# Shaping a nanobody interface with a DUF2203 protein

Target, a DUF2203 domain-containing protein from Vulgatibacter: MRYFSIEEANRMVPFLQQTFERIRFRSMELARAGMLLSQQGDRSLPGTPIPEDLADGHRRLRLRRDHLLSKIQEAIDNLTEVGVVVKRGDGLVDFPSRRGDRQVMLCWSFGEPAVDHWHELDDDFEGRQAILRPASFQRAYVN

Starting binder, a nanobody of 113 residues: DVQLQASGGGSVQAGGSLRLSCVASQNITNFYMMGWYRQVPGSQRERVALIYGGRTDYAGSVEGRFTISRDNAKNSIYLQMNNLKPEDSAVYYCRASSDSSYWGQGTQVTVSS

This is the structural model for those sequences.
Amino acid sequence: MRYFSIEEANRMVPFLQQTFERIRFRSMELARAGMLLSQQGDRSLPGTPIPEDLADGHRRLRLRRDHLLSKIQEAIDNLTEVGVVVKRGDGLVDFPSRRGDRQVMLCWSFGEPAVDHWHELDDDFEGRQAILRPASFQRAYVN
Amino acid sequence: DVQLQASGGGSVQAGGSLRLSCVASQNITNFYMMGWYRQVPGSQRERVALIYGGRTDYAGSVEGRFTISRDNAKNSIYLQMNNLKPEDSAVYYCRASSDSSYWGQGTQVTVSS
């Protein structure tokens, strides 16, 4: 498991902000595409193979829905690749960290200007605490 | 719209060295992560090395032998591969990520016994 320092987590905040802004817009577009598919009587799940005989307009709605979901998932997967834990699609993330010898989570929510909270592994957002002693957390390695 | 060009692959005897390069068509500070992956036919693509936020991360099989580096002025990342082994033979792909991922075309590395 990769551990973040507070400094390393805070370097991610501008990218997290942009990522979740884009996820928010794509989620709104996805909801609209889903509504239009429902009007066509289409209750398929995303990723369901698209019949070859579907009318062009209906096929484009399926492709758009699948594309939007794929882009949202790609954004989340890219964060996971670098060790960020996405707890909620609206922008609740954890960064694995250490406080002394114990594993903890640094916590950030969409809209917060910095990573300034943490919680135990078994806690959630409601149980998070302010960072009062930054020096007790995992330090960034230089070089 | 982002183009990544990987180069530097080739054939080398075991114990040799190669240096891979990947040049991006954009300023690489636009990405929070870049890295190298490799794939042998019939296998899943595996992560080799990542560079992000001043950190590097390596697959265990290459740690101590491979070094990823970044040059923002040249819009490039590199993979210095030392003490190469036959099991390092693969197509190596570079990757750059923000909310989307972009992949290079790959460069073949072949290590002979």

The site was mostly helical. Target residues M12, F15, L79 and V82 formed a hydrophobic patch, accompanied by basic R2, R11, R22, R26 and K71, acidic E8, E74 and E81, and polar N78. The nanobody engaged this surface through its three variable loops, CDR1 to CDR3, and part of its framework. Residues are numbered sequentially along each chain, without an antibody numbering scheme.

All structures and outcomes here were computed from models of the interface, and none was measured. Each variant was built on the baseline, meaning the best design up to that point, and compared with it.

## 1. R55→Q + S100→F

Binder R55, in CDR2, formed a salt bridge with target E8 and a hydrogen bond to the target's Y3 backbone. Binder S100, in CDR3, hydrogen-bonded to target K71. With both replaced, predicted affinity was far lower, and the binder could not be placed reliably. Losing the salt bridge may have contributed, but the two effects could not be separated.

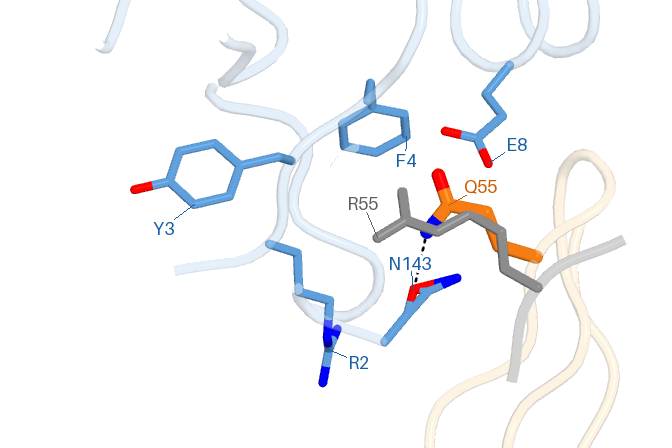
R55→Q near target R2, Y3, F4 and E8, with the old side chain gray, the new one orange and target residues blue. Only one of the repeated predictions is pictured each time, with dashes for its possible hydrogen bonds; the description keeps to bonds found in a majority of the models.

## 2. D99→H

In CDR3, D99 formed salt bridges with target R22 and R26, and its backbone hydrogen-bonded to that of target A75. The histidine variant came out far behind in the prediction. Its position on the target was uncertain, plausibly because a mostly neutral ring could not replace a negative charge facing arginines.

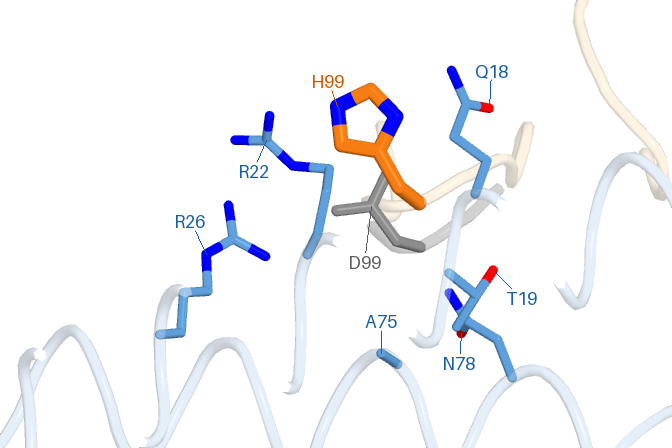
D99→H with target R22, R26, A75 and N78.

## 3. D99→I

The same aspartate, partner to target R22 and R26, became isoleucine. This variant was expected to be a much weaker binder, and no dependable arrangement of the complex emerged. A hydrocarbon side chain cannot form salt bridges, so the lost charge was again a likely cause.

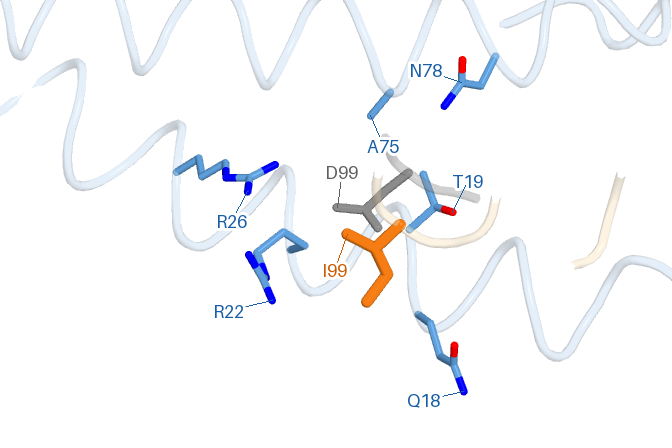
D99→I with target R22, R26, A75 and N78.

## 4. T29→I

T29, in CDR1, only grazed target F15. The predicted effect of isoleucine was strongly negative, leaving no trustworthy binding geometry. So slight an original contact did not explain so large a loss.

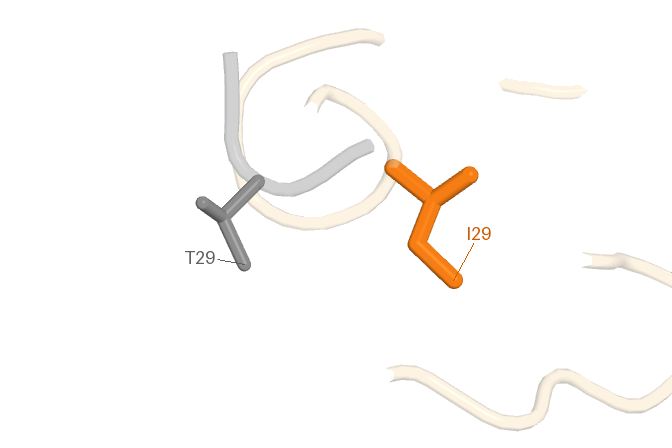
T29→I, with the variant laid onto the earlier design's pose and no target residue near enough to draw.

## 5. S100→T

Binder S100, hydrogen-bonded to target K71, was exchanged for threonine. The modelled interaction got stronger, and this variant became the baseline. T100 kept the same bond. Threonine retains the hydroxyl and adds a methyl branch that may have steadied the loop, though no new contact accounted for the gain.

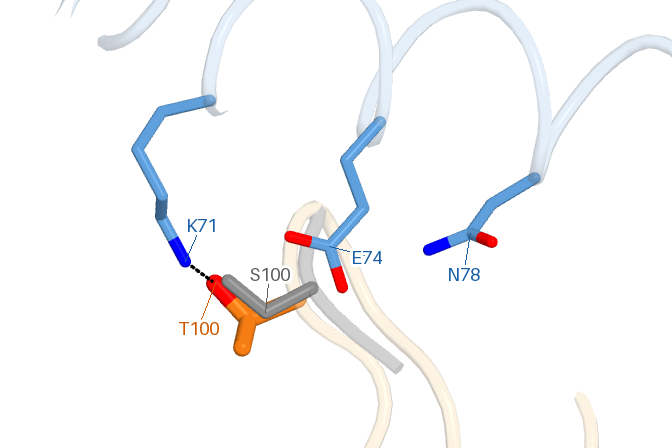
S100→T beside target K71, E74 and N78.

## 6. Y32→L

Y32, in CDR1, lay against target M12, F15, N78, L79 and V82 and hydrogen-bonded to the target backbone at N78 and L79. With leucine, predicted affinity was much higher, and the replacement was carried forward.

L32 gave up those hydrogen bonds and touched just F15, L79 and V82 on the target. Elsewhere, binder R55 gained contact with target F4, while binder D57 lost its packing against target R2. A smaller, wholly nonpolar side chain probably fitted the hydrophobic patch more comfortably, with no hydroxyl to strip of water.

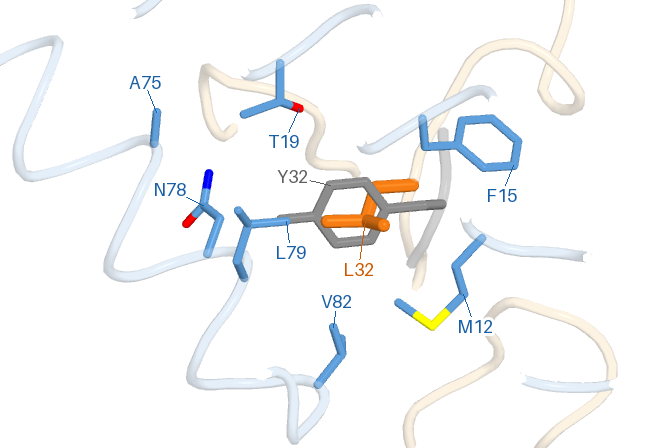
Y32→L among target M12, F15, N78, L79 and V82.

## 7. S101→T

S101, in CDR3, hydrogen-bonded to target N78 and, through its backbone, to target E74. Threonine left predicted affinity about the same, so the baseline kept serine. T101 preserved those bonds and added a side-chain bond to target E74. Binder L32 and M33 also gained contact with target N78, and M33 with target E81. Extra contacts thus brought no clear computed benefit.

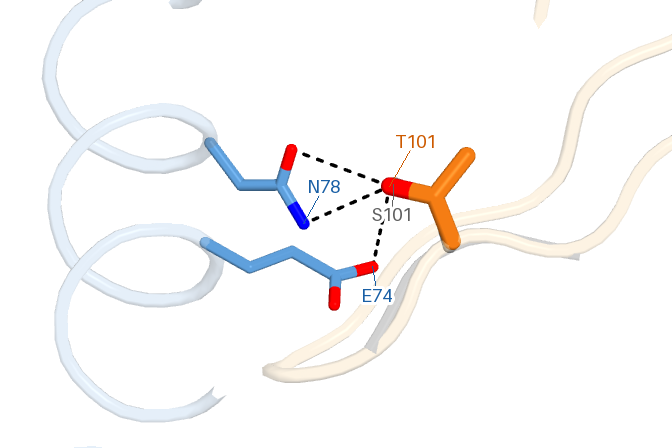
S101→T beside target E74 and N78.

## 8. R55→H

Besides its salt bridge to target E8 and its bond to the target's Y3 backbone, binder R55 now rested against target F4, near the like charge of target R2. Histidine made the modelled interaction far weaker.

The binder shifted, with H55 touching target R11 and bonding to its backbone. Binder L32 lost target L79 and V82 and met target R22 instead. The shorter, largely uncharged side chain apparently could not hold CDR2 in place, with consequences reaching the hydrophobic patch.

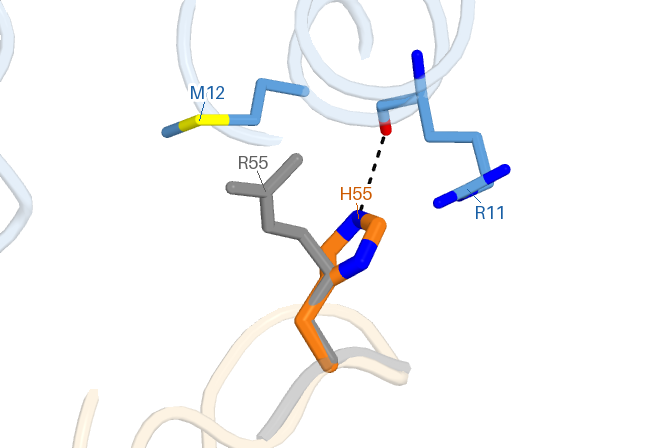
R55→H near target R11 and M12, with the old binder laid onto the new pose.

## 9. D99→Y

Tyrosine took the place of binder D99, which paired with target R22 and R26. The variant fell far behind the baseline in the prediction. Y99 still touched target R22 and hydrogen-bonded to it, but the salt bridges and the backbone bond to target A75 were gone. Together with histidine and isoleucine, this suggested that the position needed a compact, negatively charged side chain.

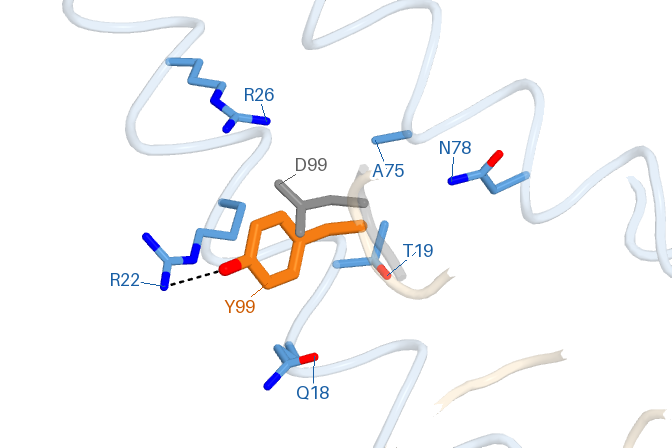
D99→Y with target R22, R26, A75 and N78.

## 10. G54→P

G54, in CDR2, made only marginal contact with target R11. Proline had a large negative predicted effect. Its backbone hydrogen-bonded to target N143, but binder R55 lost its packing against target F4 and E8, and binder L32 lost target F15. Proline restricts backbone angles that glycine adopts freely, so it may have distorted the loop.

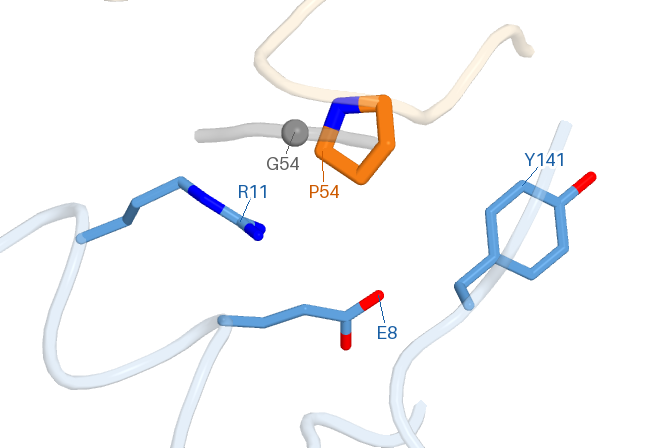
G54→P near target E8, R11 and Y141.

## 11. R55→V

Valine replaced binder R55, which reached target Y3, F4 and E8. The result was expected to be a weaker binder. V55 lay against target R2 and E8 without the salt bridge or the bond to target Y3, and binder T56 lost its backbone bond to target R2. Nonpolar contact seemed a poor substitute for arginine's polar interactions.

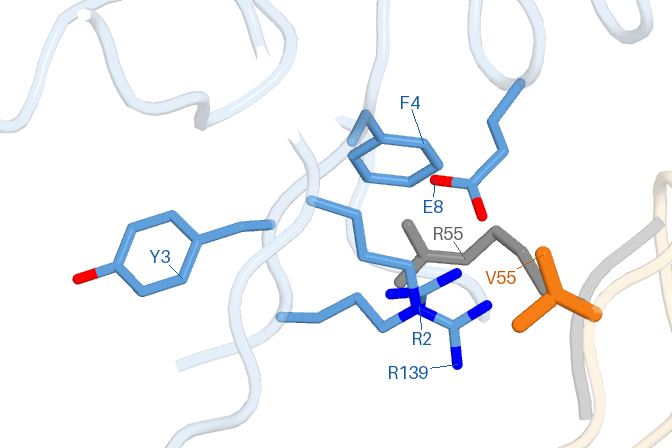
R55→V with target R2, Y3, F4 and E8.

## 12. R55→Y

The arginine that paired with target E8 and bonded to the target's Y3 backbone was next changed to tyrosine. Predicted affinity dropped sharply. Y55 hydrogen-bonded to both partners but could not form a salt bridge, and binder T56 and D57 lost their polar links to target R2. Positive charge was the likely missing ingredient throughout this series, and the rings may have been harder to accommodate than valine.

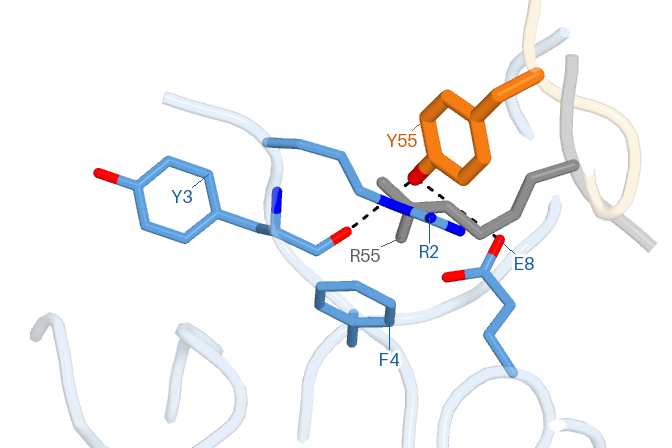
R55→Y with target R2, Y3, F4 and E8.

## 13. G53→D

In the baseline, G53 of CDR2 lightly brushed target E8 and R11. The aspartate variant came out behind in the prediction. D53 formed a salt bridge with target R11 but also sat near negatively charged target E8, while binder R55 lost packing against target F4 and E8. Repulsion and a disturbed neighbour probably outweighed the new ion pair.

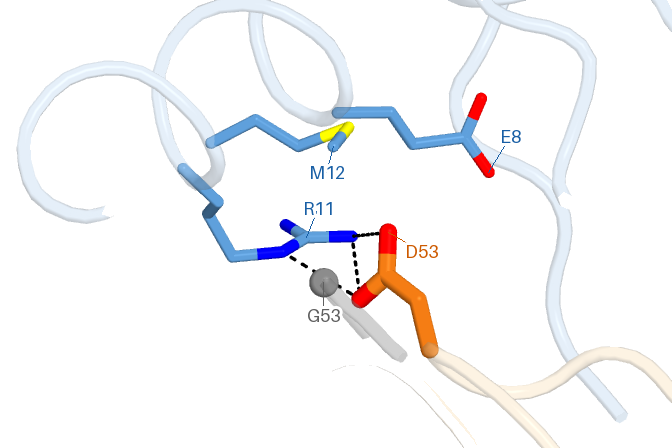
G53→D near target E8, R11 and M12.

## 14. T100→H

Binder T100 offered a hydrogen bond to target K71. With histidine there, the modelled interaction became much weaker. H100 kept that bond and also touched and hydrogen-bonded to target E74, so the contacts did not explain the decline. The loop may simply have suited a small hydroxyl-bearing residue better than a ring.

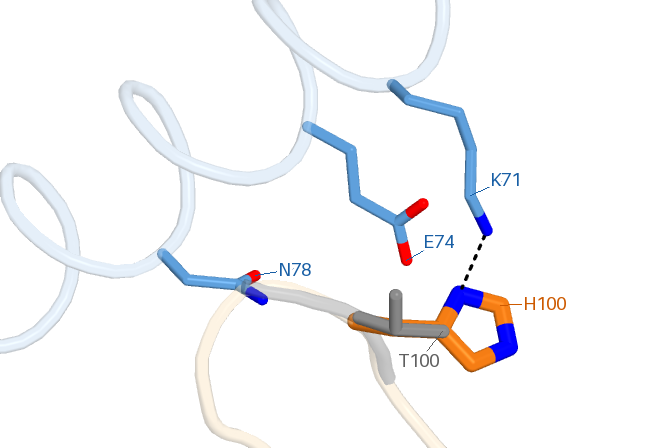
T100→H beside target K71, E74 and N78.

## 15. S97→A + S98→T

In CDR3, S97 had only a glancing contact with target N78, while S98 bonded to that residue through its own backbone. The predicted effect of the pair was positive, and both replacements entered the baseline.

Their own contacts were unchanged, but binder L32 now reached target N78, and binder M33 reached target E81. A subtle change in loop shape may have seated CDR1 more closely. Neither replacement was tried alone, so the gain could not be assigned to either.

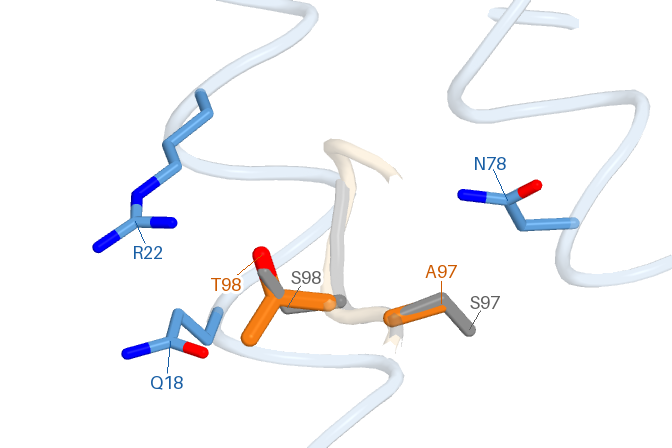
S97→A + S98→T with target Q18, R22 and N78.

## 16. Y52→L

Y52, in CDR2, rested against target M12 and V82. Leucine lowered predicted affinity, and tyrosine was retained. L52 still touched target V82 but no longer reached target M12, suggesting that the longer aromatic side chain was needed to span this part of the patch.

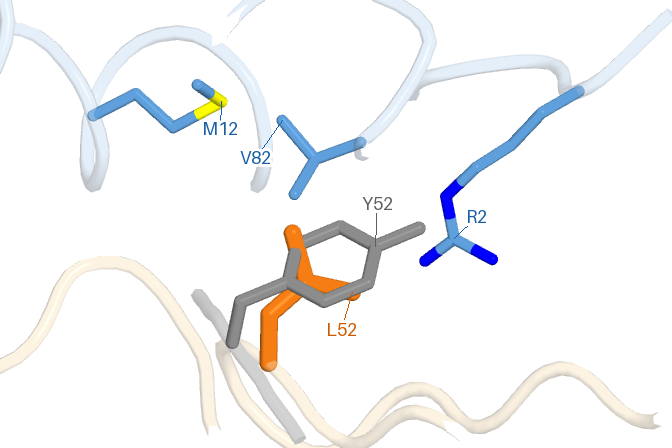
Y52→L with target R2, M12 and V82.

## What this target wants from a binder

The best design in the predictions carried Y32→L + S97→A + S98→T + S100→T. It had a confidently modelled interface and was expected to be a much stronger binder than the starting nanobody.

Final sequence: DVQLQASGGGSVQAGGSLRLSCVASQNITNFLMMGWYRQVPGSQRERVALIYGGRTDYAGSVEGRFTISRDNAKNSIYLQMNNLKPEDSAVYYCRAATDTSYWGQGTQVTVSS

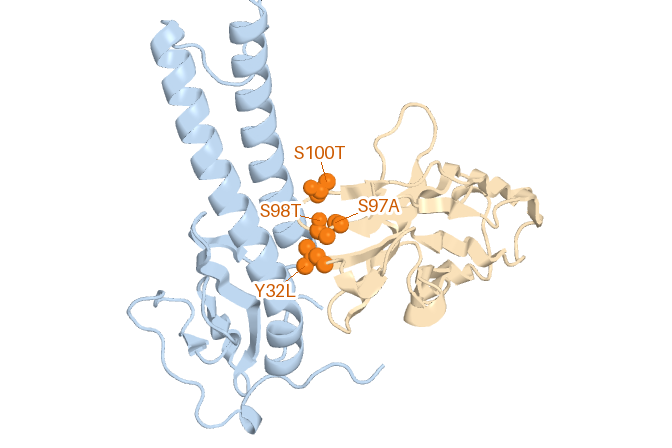
The whole final complex, with the target pale blue, the binder pale orange and side chains that differ from the start as orange spheres.

The predictions favored a well-fitted hydrophobic contact supported by complementary charges. On the binder, leucine at 32 suited target F15, L79 and V82, while tyrosine at 52 spanned target M12 and V82. Arginine at 55 paired with target E8, and aspartate at 99 with target R22 and R26. Every replacement tried at either charged position weakened the modelled interaction.

In CDR3, the predictions preferred threonine at 100, facing target K71, and alanine at 97 together with threonine at 98. Position 101 accepted serine or threonine. Binder Y37, R47 and R95 supplied polar contacts to target E81, although their importance was never tested by replacement.

The computed results argued against removing the charges at binder positions 55 and 99, exchanging the CDR2 glycines for aspartate at 53 or proline at 54, and introducing histidine at 100 or isoleucine at 29. Side-chain fit and charge pairing were better guides to predicted affinity than added hydrogen bonds.